User: What is the target, and where does the binder sit?

Advisor: It is an alpha/beta hydrolase fold family protein from Mycobacteriaceae. The site is a largely hydrophobic surface, with a strand flanked by helices and loops. All structures and outcomes here come from computational prediction, and none is experimentally confirmed.

User: The target sequence is: MREHASTDRPPAVVGASLGGMTVLGTHLLAPADLWGAVVLVDITPRMEFHGARRVVSFMAAHPDGFSTLDDAADVIAEYNRHRTRPKNPDGLRKVLRQRDDGRWIWRWDPAFITSNFQFLQGDPATGAEKFDAISELLVEGARRVQAPTLLVRGVLSDVTSQQSVDEFLKVVPHAQAVDVSGTGHMVAGDDNDAFTAAVAGFLDRTISTSA

The starting 77-residue minibinder is: DEDLPFFERAGLFEPFFGPNDFVFAPPADVESEETIVRAPDGRPVRRIRWDAYGYRFDTYIVEVDGLIRAVTVVRRR

Predicted complex (target, then binder):
Amino acid sequence: MREHASTDRPPAVVGASLGGMTVLGTHLLAPADLWGAVVLVDITPRMEFHGARRVVSFMAAHPDGFSTLDDAADVIAEYNRHRTRPKNPDGLRKVLRQRDDGRWIWRWDPAFITSNFQFLQGDPATGAEKFDAISELLVEGARRVQAPTLLVRGVLSDVTSQQSVDEFLKVVPHAQAVDVSGTGHMVAGDDNDAFTAAVAGFLDRTISTSA
Amino acid sequence: DEDLPFFERAGLFEPFFGPNDFVFAPPADVESEETIVRAPDGRPVRRIRWDAYGYRFDTYIVEVDGLIRAVTVVRRR
């Protein structure tokens, strides 16, 4: 056990979607006890291949953005067919920003997605091989997680599945998994309130027992 | 900012695989504060801070070699 005489309690880290890949990846380079808790939001080390292709296609689309928030809302609603289209699209500012010329653009860079995830949009056999190689690295990162761990999954997500969660729990047997009903994959501005509540509930069970 | 030395030790400022990240954003009815903080090497990092359920959430958005990473750090309030 490593001594902590001069340090405060390490913070919890939350990685959502691609941020979860980052969080798992830090465990390949950093000490295993750097984080006080690890939370993965709607991502597993091995994701569903076809769900990953679908989210990449969504994130890569419309690199020049939209004329109005309503246009963007239509695209998001098509991707998130499980949700009712909101009457007021102003909440979409979480995933969109207005450029100086008045156009609404994604807060991520679609050109970066295209450049770095082309392998998911091409030949499926080749894409699957690269996807599996990346997954092996993320699985190794997950094996190194020692902190209390939560995986929060949107029940309607096609990026994760019960199988991918079950495989994750075999790799990280001390982890907890929680499903959030009525939600899909977070990248499309899905219900952050439900995910935030799940994270807080986990931390209450995990961190406050040491108070 | 006290979280950024953790990011440095975790390698989050290194060129590592980690494409543009989906931002774990505050709930719609929760006020947030966005500010620019400085990493130990002087680079700017956006911090979006909000409080919920007795916890403080800090979403850090940093650019490394043209790549954007977003990670959320959570501490009890």

What happens with N20S and P27M, both in binder loops?

Advisor: Beforehand, N20 rests on target F112, and P27 on target D193 and T196. The variant is predicted to bind better and becomes the incumbent. S20 meets target L18 instead, while M27 keeps proline's partners. A smaller residue at 20 or a more flexible one at 27 may help the loop settle, but their effects cannot be separated here.

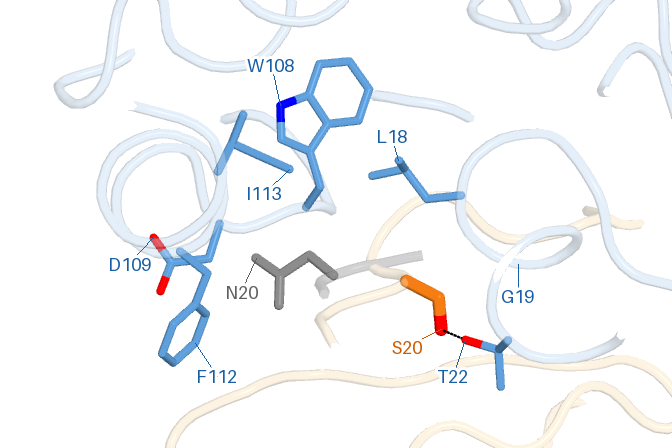
N20S is shown near target L18 and F112, with the old side chain gray, the new one orange and target residues blue. In every panel, a dashed line is a polar contact in that particular model; the description keeps to bonds found in a majority of the models.

User: And D3Q, in the binder's first helix?

Advisor: D3 only grazes target P11. The mutation is predicted to impair binding and is dropped. Q3 finds no lasting partner, and binder P19 and V71 lose target F117 and T22, though other contacts form. Removing a charge might affect the helix, but the contacts give no clear explanation.

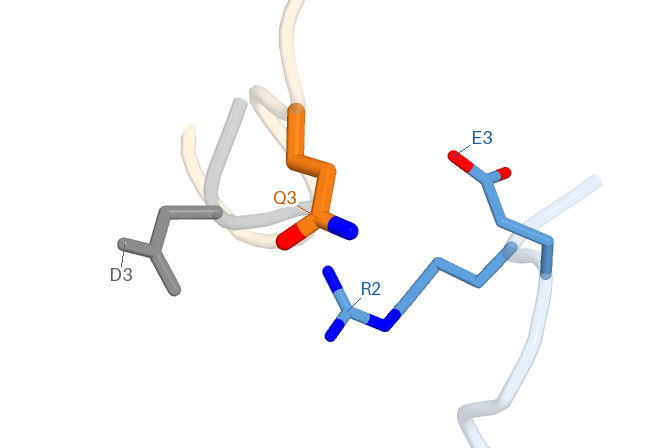
D3Q is shown with target R2 and E3.

User: What about F6M in that helix, with P15V, F17P and F22Y in the following loop?

Advisor: F6 lies against target P10, P11, L34 and W35, and P15 has no stable contact. F17 covers target G25, T26 and L29, while F22 touches target S17, M59, M186 and V187. This variant is expected to be a stronger binder, so all four mutations carry forward.

The pose shifts. M6 retains P11, L34 and W35, V15 has no consistent partner, and P17 skims target M21. Y22 nestles against target A16 and M186 through A188 and hydrogen-bonds to N192. Binder D21 gains hydrogen bonds to target S17 and the L18 backbone. These polar links plausibly help, although no single mutation can be credited.

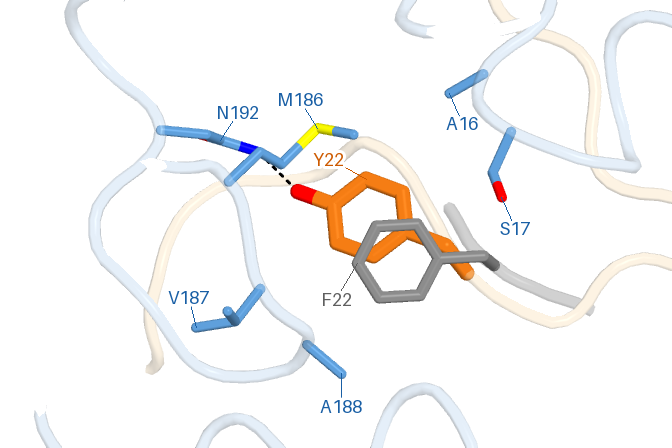
F22Y is shown with target A16, M186, V187, A188 and N192.

User: How does S20P fare in that loop?

Advisor: S20 now lightly brushes target G19, M59 and W108. Proline is predicted to bind worse, so serine stays. P20 reaches target I113, but binder D21 loses its hydrogen bonds to S17 and L18. Proline's constrained backbone probably pulls its neighbor out of position.

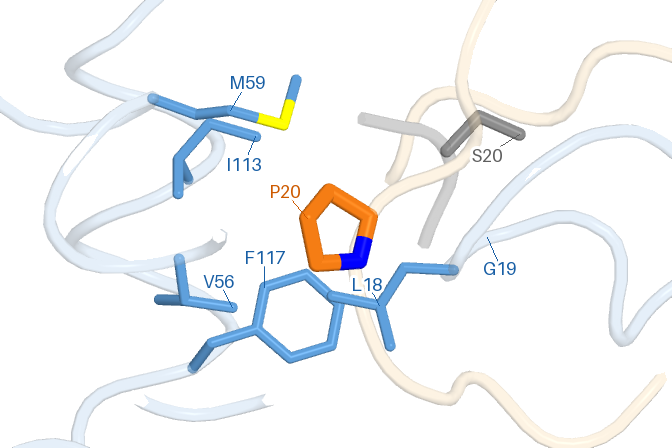
S20P is shown with target L18, G19, M59 and I113.

User: What if M27P restores the starting residue?

Advisor: In the incumbent, M27 lies along target G189, D190 and D191. The reversal is predicted to impair binding, and methionine remains. P27 returns to target D193 and T196, and again D21's hydrogen bonds disappear. Rigidity here may alter the loop several residues away.

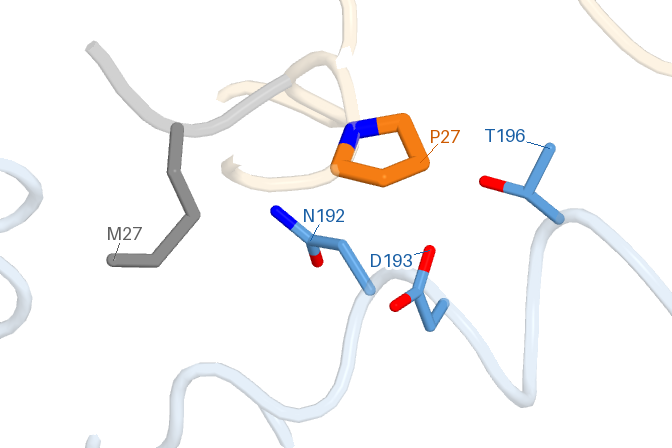
M27P is shown with target N192, D193 and T196.

User: What about loop mutation A25D, with L67T, I68V and T72A in the binder's fourth strand?

Advisor: A25 touches target K94, and its backbone hydrogen-bonds to N192. L67 contacts target F112, I68 contacts R107 and W108, and T72 pairs backbones with V14. The variant is expected to be a far weaker binder and is discarded. No reliable pose emerges. Trimming three strand side chains may remove too much packing, but the added charge could also matter.

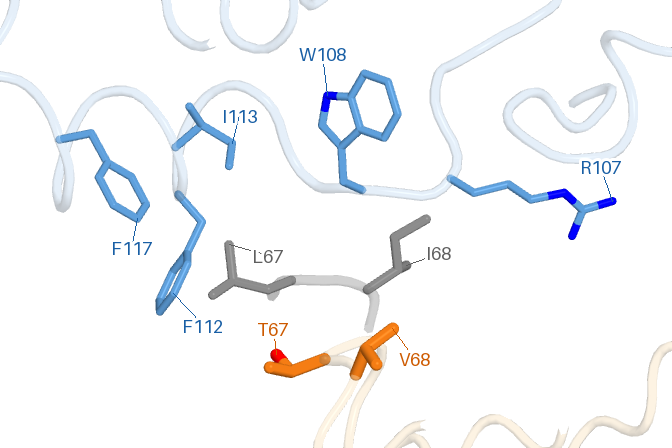
L67T and I68V are shown with target R107, W108 and F112.

User: And R69H, on the same strand?

Advisor: R69 makes only glancing contact with target T22. Histidine is predicted to bind much worse, so arginine stays. H69 touches target L18 and hydrogen-bonds to T22, but the binder adopts a different pose. A short ring may be unable to replace arginine's long, flexible, charged side chain in the incumbent's arrangement.

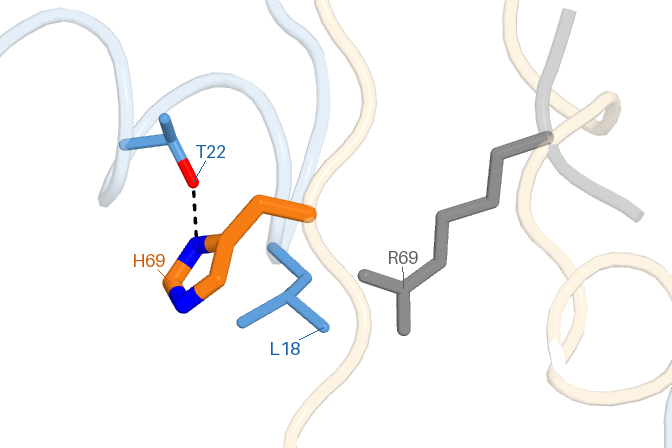
R69H is shown with target L18 and T22.

User: How about Y53Q, D65W and G66H in binder loops, plus V74F in the fourth strand?

Advisor: Y53 hydrogen-bonds to target D193 and lies across T196, A197 and A200. D65 touches target F112. G66 and V74 pair backbones with target D109 and A12 respectively, and V74 also contacts L203. The combination is predicted to impair binding severely and is set aside. It yields no trustworthy pose. Losing tyrosine's ring or crowding the paired strand could be responsible, though neither is isolated.

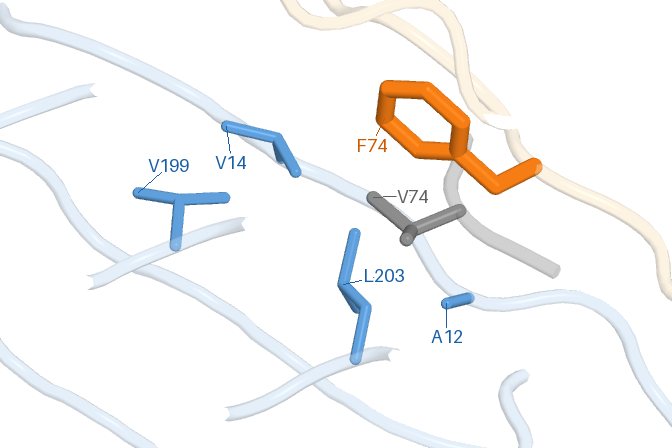
V74F is shown with target A12, V14, V199 and L203.

User: What do L67F and I68V do as a pair?

Advisor: L67 sits on target F112, and I68 on R107 and W108. The variant is predicted to bind far worse, leaving the incumbent in place. The pose shifts, F67 moves to target N116, and V68 takes over F112. Binder Y22 also loses target V187. This stretch seems sensitive to side-chain shape even when it stays hydrophobic, but either mutation could be the cause.

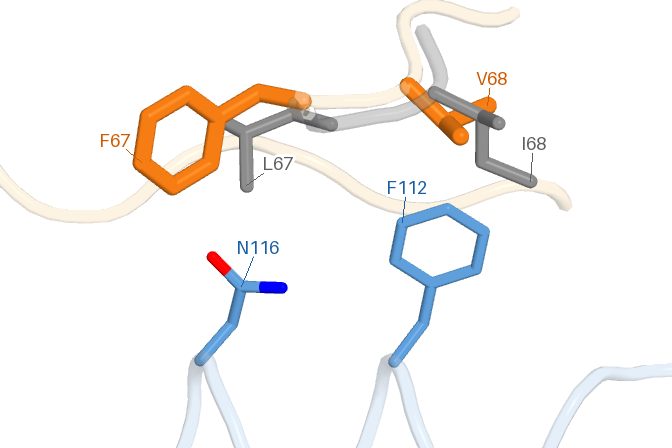
L67F and I68V are shown with target F112 and N116.

User: And A28V in a binder loop, with A52V in the second strand?

Advisor: A28 touches target D90, while A52 just reaches target T196. This is expected to be a much weaker binder, and both alanines stay. In the shifted pose, V28 only grazes target K94, V52 has no stable partner, and binder D21 loses its bond to S17. Branched side chains may fit poorly at one or both positions.

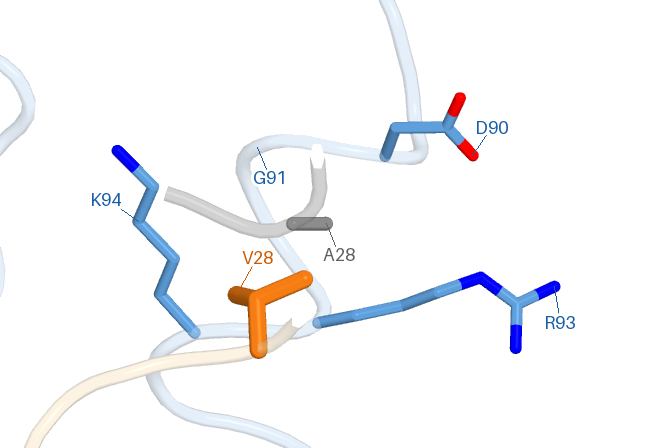
A28V is shown with target D90, G91, R93 and K94.

User: What about G66F, in the loop before the fourth strand?

Advisor: G66 forms a backbone hydrogen bond with target D109. The mutation is predicted to improve binding and joins the incumbent. F66 preserves that bond and adds packing against target F112. The likely benefit is that its ring covers an aromatic surface that glycine cannot reach.

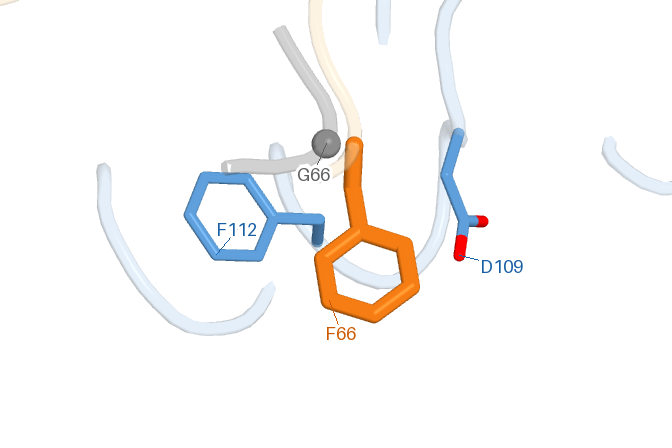
G66F is shown with target D109 and F112.

User: How does R69T compare?

Advisor: R69 now rests against target T22. Threonine is predicted to bind much worse and is not kept. T69 hydrogen-bonds to T22, but binder D21 loses target L18, and Y22 loses V187. As with histidine, the new bond apparently cannot compensate for arginine's reach or charge, which may support the neighboring loop.

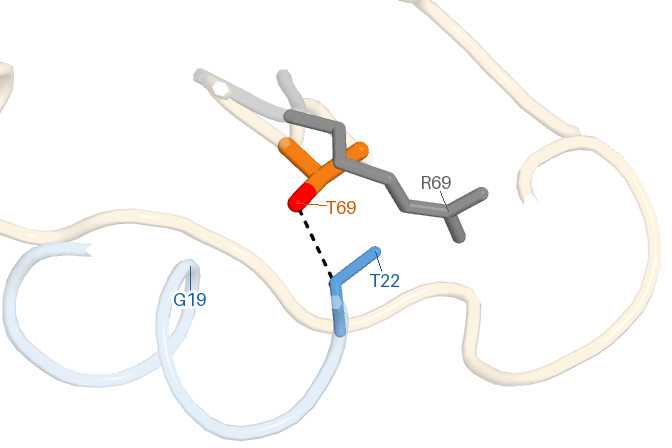
R69T is shown with target G19 and T22.

User: What about F24L in the long loop, with F57W in the third strand?

Advisor: F24 fits among target V14, N192, F195 and T196, and F57 contacts T196 and V199. The pair is predicted to impair binding greatly, so both phenylalanines remain. The pose shifts, L24 keeps only V14, and W57 touches V199 and L203. Leucine may underfill its space, or tryptophan may overfill its own.

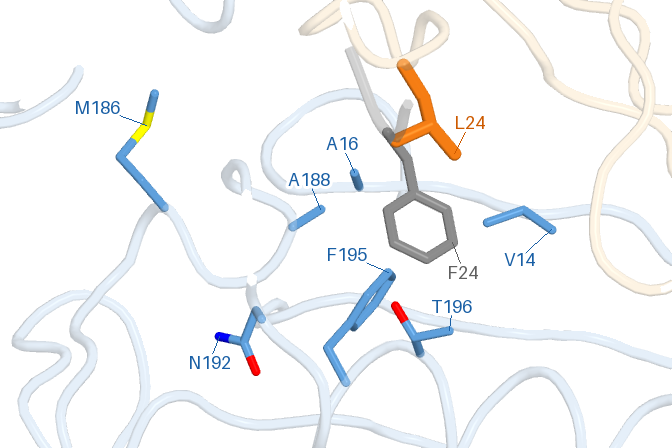
F24L is shown with target V14, N192, F195 and T196.

User: And F57W alone?

Advisor: Starting again from F57 on target T196 and V199, this variant is expected to be a far weaker binder and is also dropped. W57 contacts target V14 and V199, the pose shifts, and binder G18 and D21 lose hydrogen bonds to target T22 and S17. The larger ring probably displaces the binder. It could account for the previous result, leaving F24L's own effect unknown.

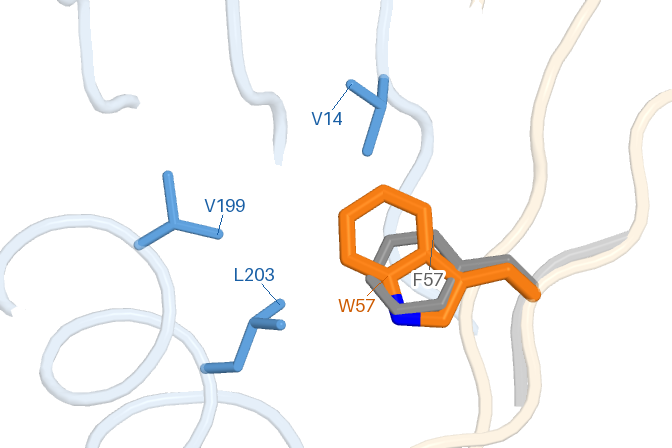
F57W is shown with target V14, V199 and L203.

User: What happens with A10Q in the first helix and Y53R in a loop?

Advisor: A10 touches target T26 and L34, while Y53 bonds to target D193 and covers T196, A197 and A200. The variant is predicted to bind far worse and is not adopted. In a different pose, Q10 has no lasting contact and R53 merely brushes A200. Long polar side chains may suit these largely nonpolar patches poorly, though their separate effects are unknown.

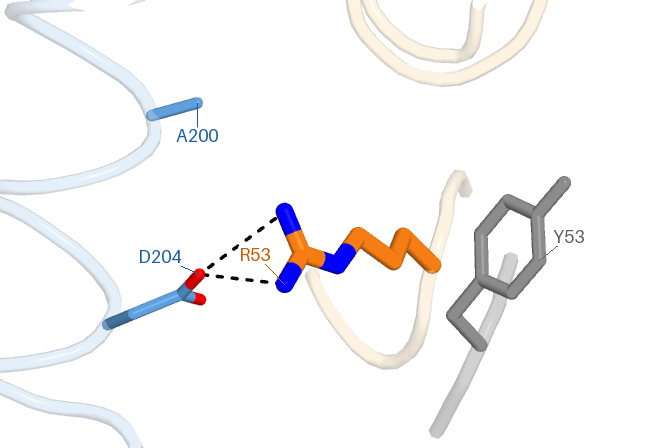
Y53R is shown with target A200 and D204.

User: Which design is best overall?

Advisor: The incumbent carrying F6M, P15V, F17P, N20S, F22Y, P27M and G66F is predicted to bind far better than the start, with a confidently modelled interface.

Its sequence is: DEDLPMFERAGLFEVFPGPSDYVFAPMADVESEETIVRAPDGRPVRRIRWDAYGYRFDTYIVEVDFLIRAVTVVRRR

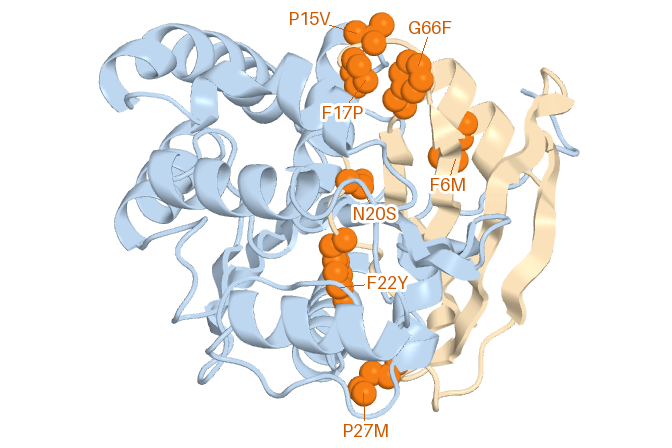
The final complex shows the target in pale blue and the binder in pale orange, with side chains that differ from the start as orange spheres.

User: What does this target want from a binder?

Advisor: The predictions favor backbone pairing surrounded by well-fitted hydrophobic side chains. Binder T72 and V74 pair with target V14 and A12, while F66 bonds to D109 and puts a ring on F112, beside aliphatic L67 and I68. Binder M6 and F7 cover target W35, and aromatic F24, Y53, Y55 and F57 line the helix spanning target D193 to D204.

The favored design also has polar anchors: binder D21 to target S17 and L18, Y22 to N192, Y53 to D193, and Y55 and R76 to D204. Of these positions, only 22 and 53 are varied, always alongside other mutations.

The predictions favor keeping D3 and R69, and avoiding proline at binder positions 20 and 27 and tryptophan at 57. Combinations that reshape 67 and 68, enlarge 28 and 52, or replace Y53 are also disfavored. Added contacts look most useful when they leave the pose and the loop's hydrogen bonds intact.